# Side-chain swaps in a minibinder against a YlbF family regulator

The target is a YlbF family regulator from Eubacteriales.

Target sequence: MMDEGKLSIPFFPDTEDIRQGTKKLTDMICHTEDYKCYQKDLTVLKEQEELYRKFKEFRGKSLYLQLEKGQEQYFEKIESLHSEYKDVLTEPVVVDFLSAEQRMCKLMRLVYDGIAENIKLDLSYMDEL

Starting binder: SKEELRELYDQVQENKKRTHEIIDKLLKEGKISKEEARIKKSFVDNDSDTASFIIKRLLIFLN

Computed backbone of the complex, before any changes:
């Protein structure tokens, strides 16, 4: 992390330096316990082919309900969906994966938000479209 | 469109909030146990966080 003898030339940014910085960031992310747990739990879940198939089916339906317009009956619909897939959602392999996935979503949100905060681009012209 | 994505993001957050309120009400009324409430909130949070992550990625691309 310390680059004591290296000086950057700010007038001519090197695309290769950006690629190396990106690689360092993704390496850091891939060395977190959150990422390792996510990959391990995903691998275990995928090994149970029928369970994984049913889980993907649930996830697609869940996402559809989240993105469906007209929210008046969302609670009833999502509770019904969770009840339909209760046997899948209570499997320890799925419970572990859901927990790991949530932690990864949180981690990635922090990364994306950090990028947006530190690289300030004026995109207000997009509002004119 | 960017406006539609922002509306969907807000919808996901509102669904999460309203569902937590319903779950808390059921717990307070004694209709579900503390553990049942925790499990229901966990499912709601996972559903919401996954959808929010997808929408946020699309919004970053448009921004």
């Amino acid at each position: 992390m310390m680059d004591e003898g290296k000086l950057s030339i700010p007038f001519f940014p090197d695309t290769e330096d950006i690629r190396q910085g990106t690689k360092k960031l993704t390496d850091m992310i891939c060395h977190t316990e959150d990422y390792k747990c996510y990959q391990k739990d995903l691998t275990v879940l995928k090994e149970q082919e029928e369970l994984y198939r049913k889980f993907k089916e649930f996830r697609g339906k869940s996402l559809y309900l989240q993105l469906e317009k007209g929210q008046e009956q969302y609670f009833e619909k999502i509770e019904s969906l969770h009840s339909e897939y209760k046997d899948v959602l209570t499997e320890p392999v799925v419970v572990d994966f859901l927990s790991a996935e949530q932690r990864m979503c949180k981690l990635m949100r922090l990364v994306y938000d950090g990028i947006a905060e530190n690289i300030k681009l004026d995109l207000s012209y997009m509002d004119e479209l | 469109s960017k406006e539609e994505l922002r509306e969907l993001y807000d919808q996901v957050q509102e669904n999460k909030k309203r569902t937590h309120e319903i779950i808390d009400k059921l717990l307070k009324e004694g209709k579900i146990s503390k553990e049942e409430a925790r499990i229901k909130k966990s499912f709601v949070d996972n559903d919401s966080d996954t959808a929010s992550f997808i929408i946020k990625r699309l919004l970053i691309f448009l921004n």

Every structure here is computed, and every binding outcome is predicted from a modeled interface rather than measured.

## T50F

Q: Does T50F, in the binder's second helix, give better predicted affinity than the starting design has?

A: Yes, better predicted affinity. With T50, the binder has no reliable placement on the target. F50 settles against target R59 and E101, suggesting that a ring can cover the carbon stretches of these charged side chains as a small threonine cannot. This variant becomes the template, the best design so far, on which further swaps are made.

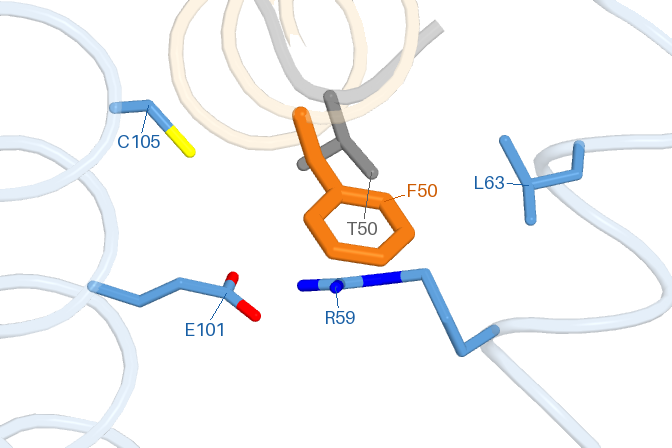
T50F beside target R59, L63, E101 and C105, with the old side chain gray, the new one orange and target residues blue. Dashes in these pictures mark polar contacts in a single prediction; the text counts only contacts that most of the models share.

## D47H

Q: What is the expected binding outcome of D47H, in the second helix?

A: Probably diminished binding. Binder D47 hydrogen-bonds to target S62 and H82, whereas the histidine variant finds no convincing way to dock. A compact carboxylate likely suits these two partners better than a bulkier ring does. The template keeps D47.

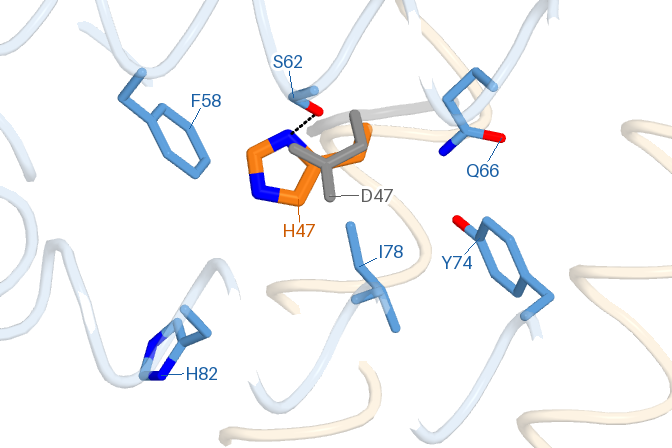
D47H among target F58, S62, Q66, Y74, I78 and H82.

## D49E

Q: If D49E is made in the second helix, does predicted binding suffer?

A: No, it is actually predicted to improve. D49 touches and hydrogen-bonds to target Q102. One carbon longer, E49 lies along target Q102 and K106 and forms a salt bridge with R109, so the extra reach seems to put the charge to better use. Binder N46 now hydrogen-bonds to target Q102, and binder K56 meets target R109 and D113. E49 joins the template.

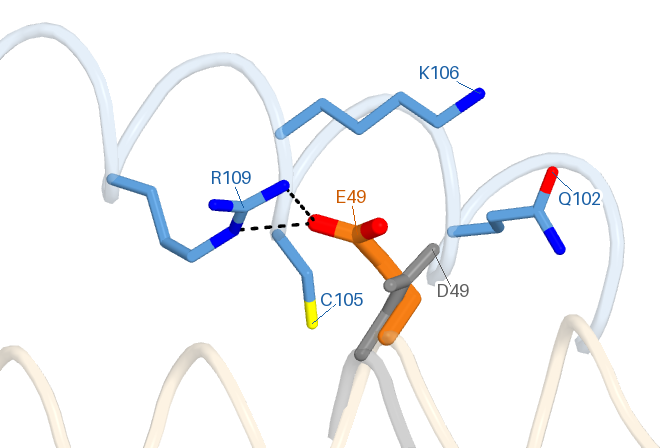
D49E with target Q102, C105, K106 and R109.

## T19S/F53L

Q: Does T19S/F53L give better predicted affinity than the template has?

A: No, about equal predicted affinity. In the first helix, S19 touches target F75 as T19 does. In the second, L53 covers the same target residues as F53: C105, M108, R109 and Y112. The smaller side chains appear sufficient, though some contacts shift elsewhere. Neither swap is kept here.

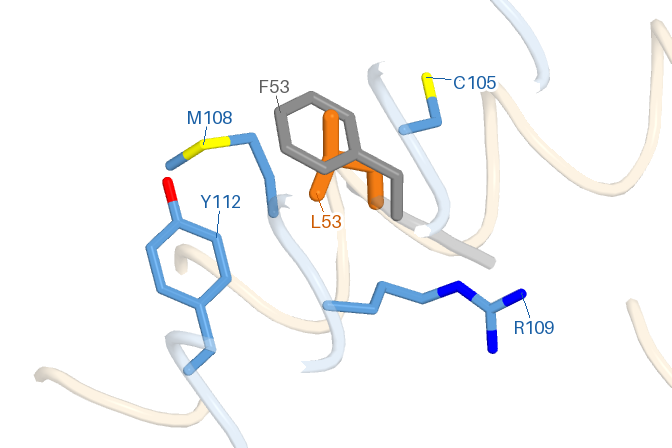
F53L against target C105, M108, R109 and Y112.

## L27E/F43L/F53L

Q: What should we expect of binding with L27E/F43L/F53L?

A: Probably no real change. Binder position 27, in the first helix, has no lasting target contact before or after. In the second helix, L43 retains the contact F43 makes with target H82 but misses L89, while L53 again preserves its four partners. Neither aromatic ring looks essential, and the template stands.

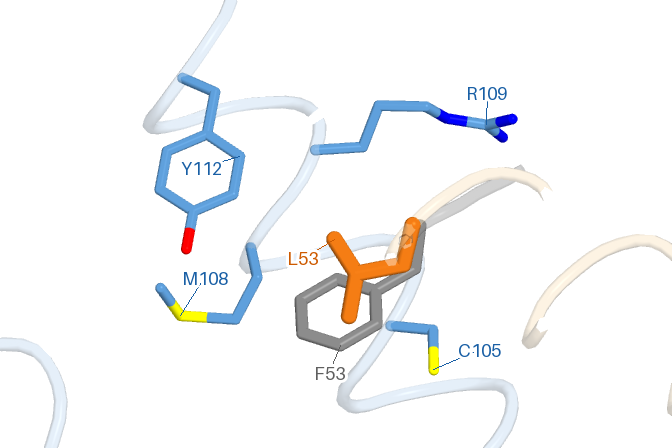
F53L facing target C105, M108, R109 and Y112.

## L8Y/S52D

Q: If we make L8Y/S52D, one swap in each helix, does modeled binding suffer?

A: Yes, modeled binding suffers. Locally both swaps look attractive: Y8 keeps target L67 and adds K69, and D52 turns a simple contact with target R109 into a salt bridge. However, binder Y9 loses its hydrogen bond to target R109, binder Q11 loses one to the backbone of target G70, and binder N46 leaves target L98. The new contacts may come at the expense of existing ones, though neither swap can be blamed alone. Both are dropped.

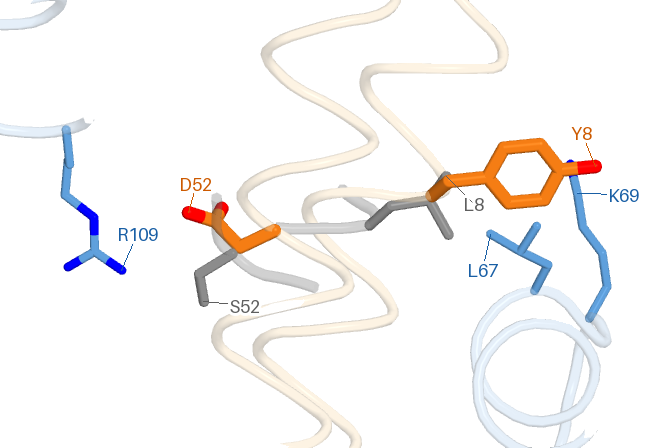
L8Y/S52D with target L67, K69 and R109.

## A51W

Q: Does A51W, in the second helix, raise predicted affinity above the template's?

A: No, predicted affinity is poorer. A51 touches only target Q66, while W51 spreads over target R59, S62, L63 and Q66 and hydrogen-bonds to S62. Despite further gains elsewhere, binder Y9, Q11 and N46 lose the same contacts as in the previous variant. The large ring may nudge the binder out of its preferred seat, so more contact need not mean a better fit. A51 stays.

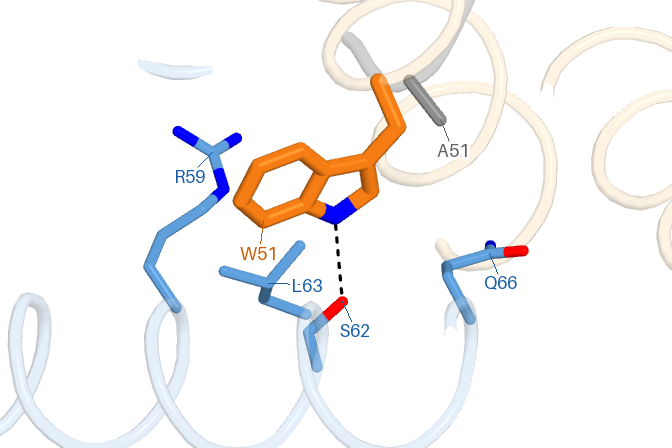
A51W beside target R59, S62, L63 and Q66.

## T19S

Q: What is the expected outcome of T19S alone?

A: Probably unchanged binding. Either side chain rests on target F75, so threonine's extra methyl group seems dispensable. Binder I23 also reaches that ring, while binder N46 parts from target L98 and Q102, among other shifts. The template is unchanged.

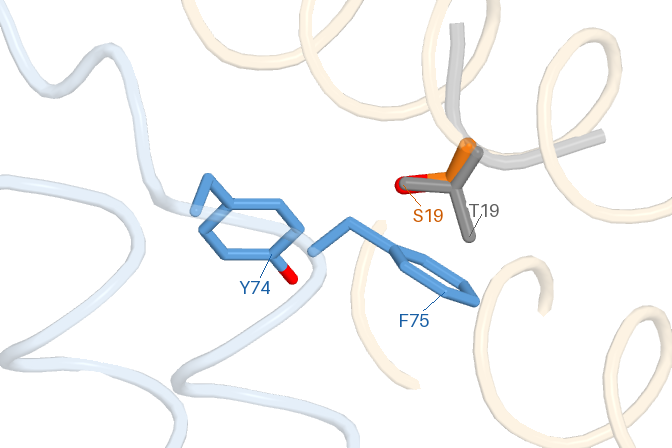
T19S next to target Y74 and F75.

## K40Y/D47N/E49M

Q: If K40Y/D47N/E49M is made along the second helix, does predicted binding suffer?

A: Yes, it is predicted to suffer badly. In the template, K40 pairs with target E79, D47 hydrogen-bonds to target S62 and H82, and binder E49 pairs with target R109. With all three binder charges removed, no dependable bound arrangement emerges. These polar links plausibly hold the helix in register, although their separate shares are unknown. The variant is discarded.

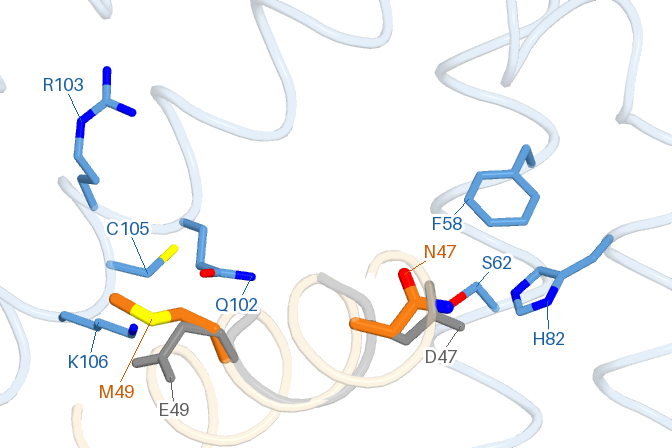
D47N/E49M, laid onto the earlier design's pose, near target S62, H82, Q102 and K106.

## F43L/I60L

Q: Does F43L/I60L, both in the second helix, give better computed affinity than the template has?

A: Yes, better computed affinity. This time L43 keeps both target H82 and L89. Where I60 meets only target Y112, L60 also reaches target I115, and the backbone of binder D45 gains a hydrogen bond to target Q102. Leucine branches farther from the backbone than isoleucine, which may help at position 60, but that swap is never tested alone. Both enter the template.

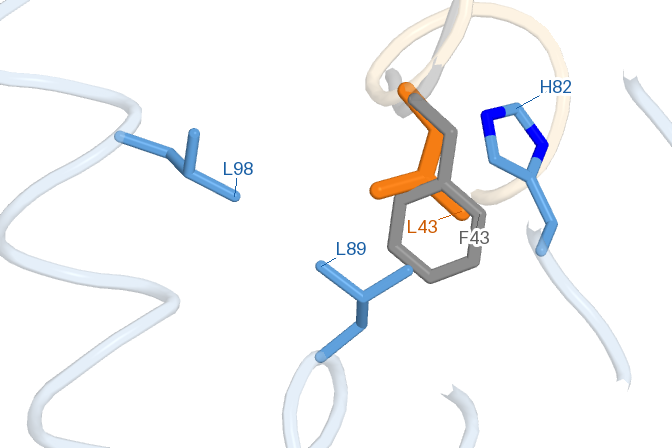
F43L with target H82, L89 and L98.

## F53L/L58A/L62A

Q: What binding outcome is expected from F53L/L58A/L62A?

A: Probably improved binding. In this template F53 touches target C105, M108 and Y112, and L53 adds target R109. Binder positions 58, in the second helix, and 62, in the loop after it, hold no steady contact as leucine or alanine. The backbone hydrogen bond from binder D45 disappears. Since earlier variants containing F53L come out level, the contacts do not clearly explain the gain. All three swaps are carried forward.

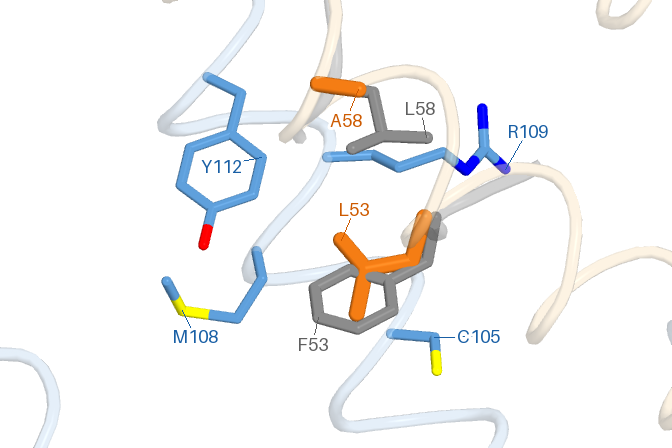
F53L/L58A, shown with target C105, M108, R109 and Y112.

## L27E

Q: If L27E is made by itself, does predicted binding suffer?

A: No, it is predicted to hold steady. Neither L27 nor E27 engages the target consistently, which is presumably why trading a greasy side chain for a charged one matters so little. The template retains L27.

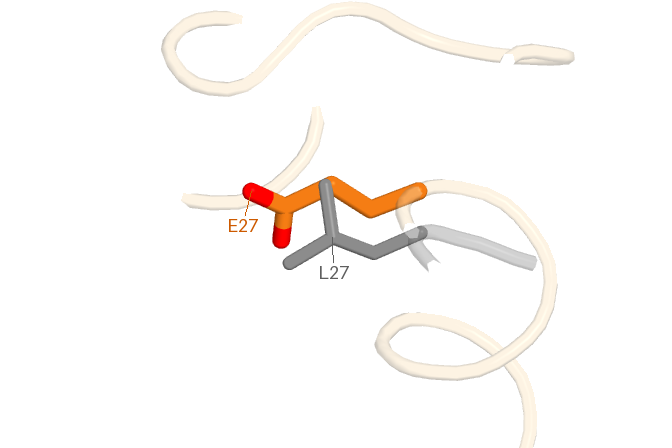
L27E, with no target residue near enough to draw.

## K56F

Q: Does K56F, in the second helix, improve on the template's predicted affinity?

A: No, poorer predicted affinity. K56 lies against target R109 and D113 and forms a salt bridge with the latter. F56 touches target Y112 and D113 but cannot pair with a charge, a likely cost beside an aspartate. Binder L43 also leaves target L89, and binder N46 loses its hydrogen bond to target Q102. K56 stays.

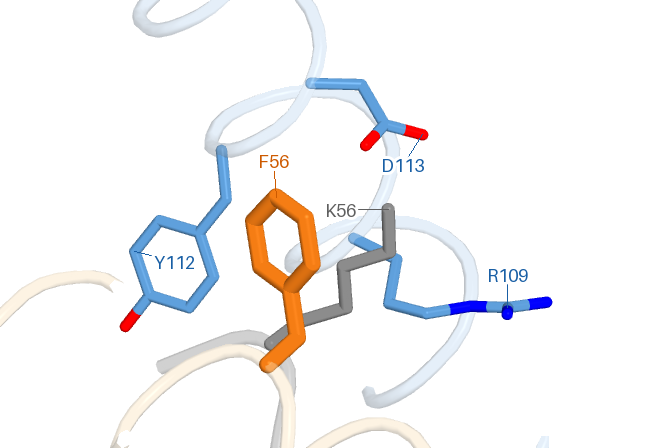
K56F near target R109, Y112 and D113.

## R18Q/I22W/R57I

Q: What is the expected effect of R18Q/I22W/R57I on binding?

A: Probably greatly diminished binding. In the first helix, R18 only grazes target Q71 and E72, Q18 has no regular partner, and W22 meets target F75 as I22 does. In the second, I57 keeps arginine's contact with target Y112. Elsewhere, some contacts form and others break, including the hydrogen bond from binder N46 to target Q102.

These changes do not readily explain so large a drop. Tryptophan's bulk or the loss of two positive charges could contribute. None of the swaps is kept.

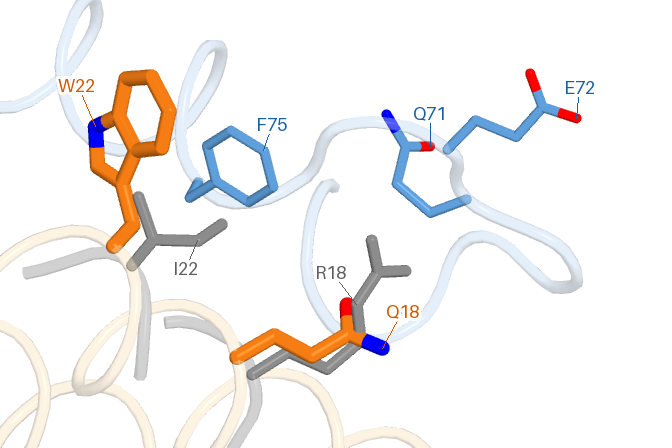
R18Q/I22W with target Q71, E72 and F75.

## R6K/N15I/T19S

Q: If R6K/N15I/T19S is made in the first helix, does modeled binding suffer?

A: No, modeled binding actually improves. N15 hydrogen-bonds to target Q66 and touches Y74, whereas I15 nestles among target Q66, Q71 and Y74. Binder position 6 has no steady partner either way, and S19 stays on target F75, joined by binder I23. The backbone of binder D47 gains a hydrogen bond to target Q66, although binder V12 and A51 lose touch with that residue.

Because T19S alone is neutral on an earlier template, broader nonpolar packing by I15 is a plausible explanation, but no variant isolates it. The template takes all three swaps.

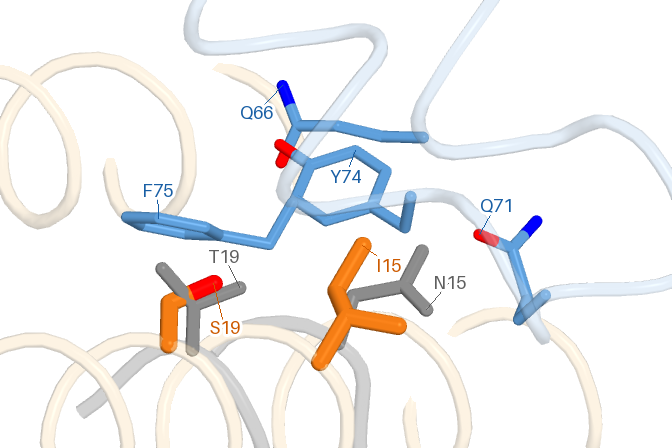
N15I/T19S beside target Q66, Q71, Y74 and F75.

## Q11R/I15S/L43E

Q: Does Q11R/I15S/L43E give better predicted affinity than the template has?

A: No, far poorer predicted affinity. In the first helix, Q11 hydrogen-bonds to the target backbone at Q66 and E68. R11 keeps only the E68 bond and trades contact with target Q71 for K69. Of isoleucine's partners, S15 retains only target Y74. In the second helix, E43 adds a hydrogen bond to target H82 but brings its negative charge close to target E79. Lost packing, a lost backbone bond and repulsion may all contribute. The template stands.

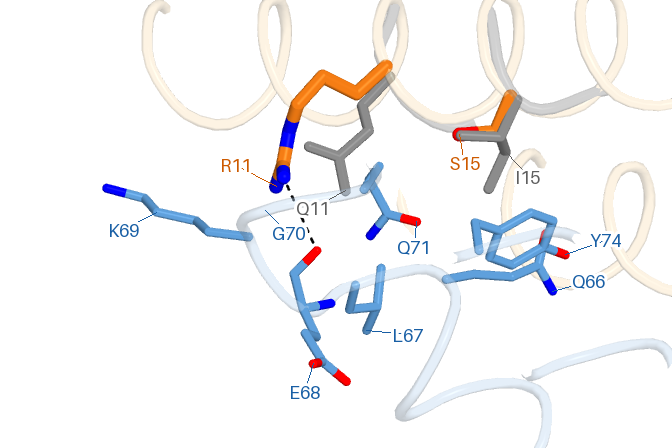
Q11R/I15S with target Q66, E68, K69, Q71 and Y74.

## What this target wants from a binder

The best design is the template that emerges from R6K/N15I/T19S. In full it carries R6K/N15I/T19S/F43L/D49E/T50F/F53L/L58A/I60L/L62A, has a confidently modeled interface, and is predicted to bind far better than the start.

Final binder: SKEELKELYDQVQEIKKRSHEIIDKLLKEGKISKEEARIKKSLVDNDSEFASLIIKRALLFAN

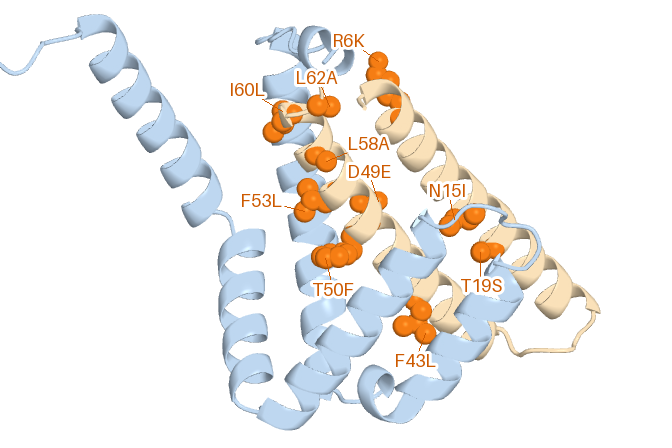
The whole final complex, with the target pale blue, the binder pale orange and side chains that differ from the start as orange spheres.

Along the binder's second helix, the predictions favor nonpolar side chains interspersed with well-matched charges. An aromatic F50 sits against target R59. Leucine serves at 43 against target H82, at 53 against target C105, M108, R109 and Y112, and at 60 against target Y112, I115 and A116.

The favored polar set is D47 for target S62 and H82, the longer acid E49 for target R109, K56 for target D113, and K40 for target E79, though K40 is never varied alone. Binder R57 leans on target Y112, and binder N46 and N63 hydrogen-bond to target Q102 and D127, respectively.

On the first helix, the favored design uses Q11 to bond to the target backbone, L8 to cover target L67, and I15 to sit by target Q66, Q71 and Y74. A small side chain at binder position 19 joins I22 and I23 around target F75.

The predictions disfavor histidine at binder position 47, tryptophan at 51 and phenylalanine at 56. They also disfavor L8Y/S52D and, much more strongly, the combinations that neutralize positions 40, 47 and 49, remove R18 and R57 while enlarging 22, or alter Q11 while shrinking 15 and placing an acid near target E79. Overall, they favor modest changes in reach and shape that preserve the polar pairings.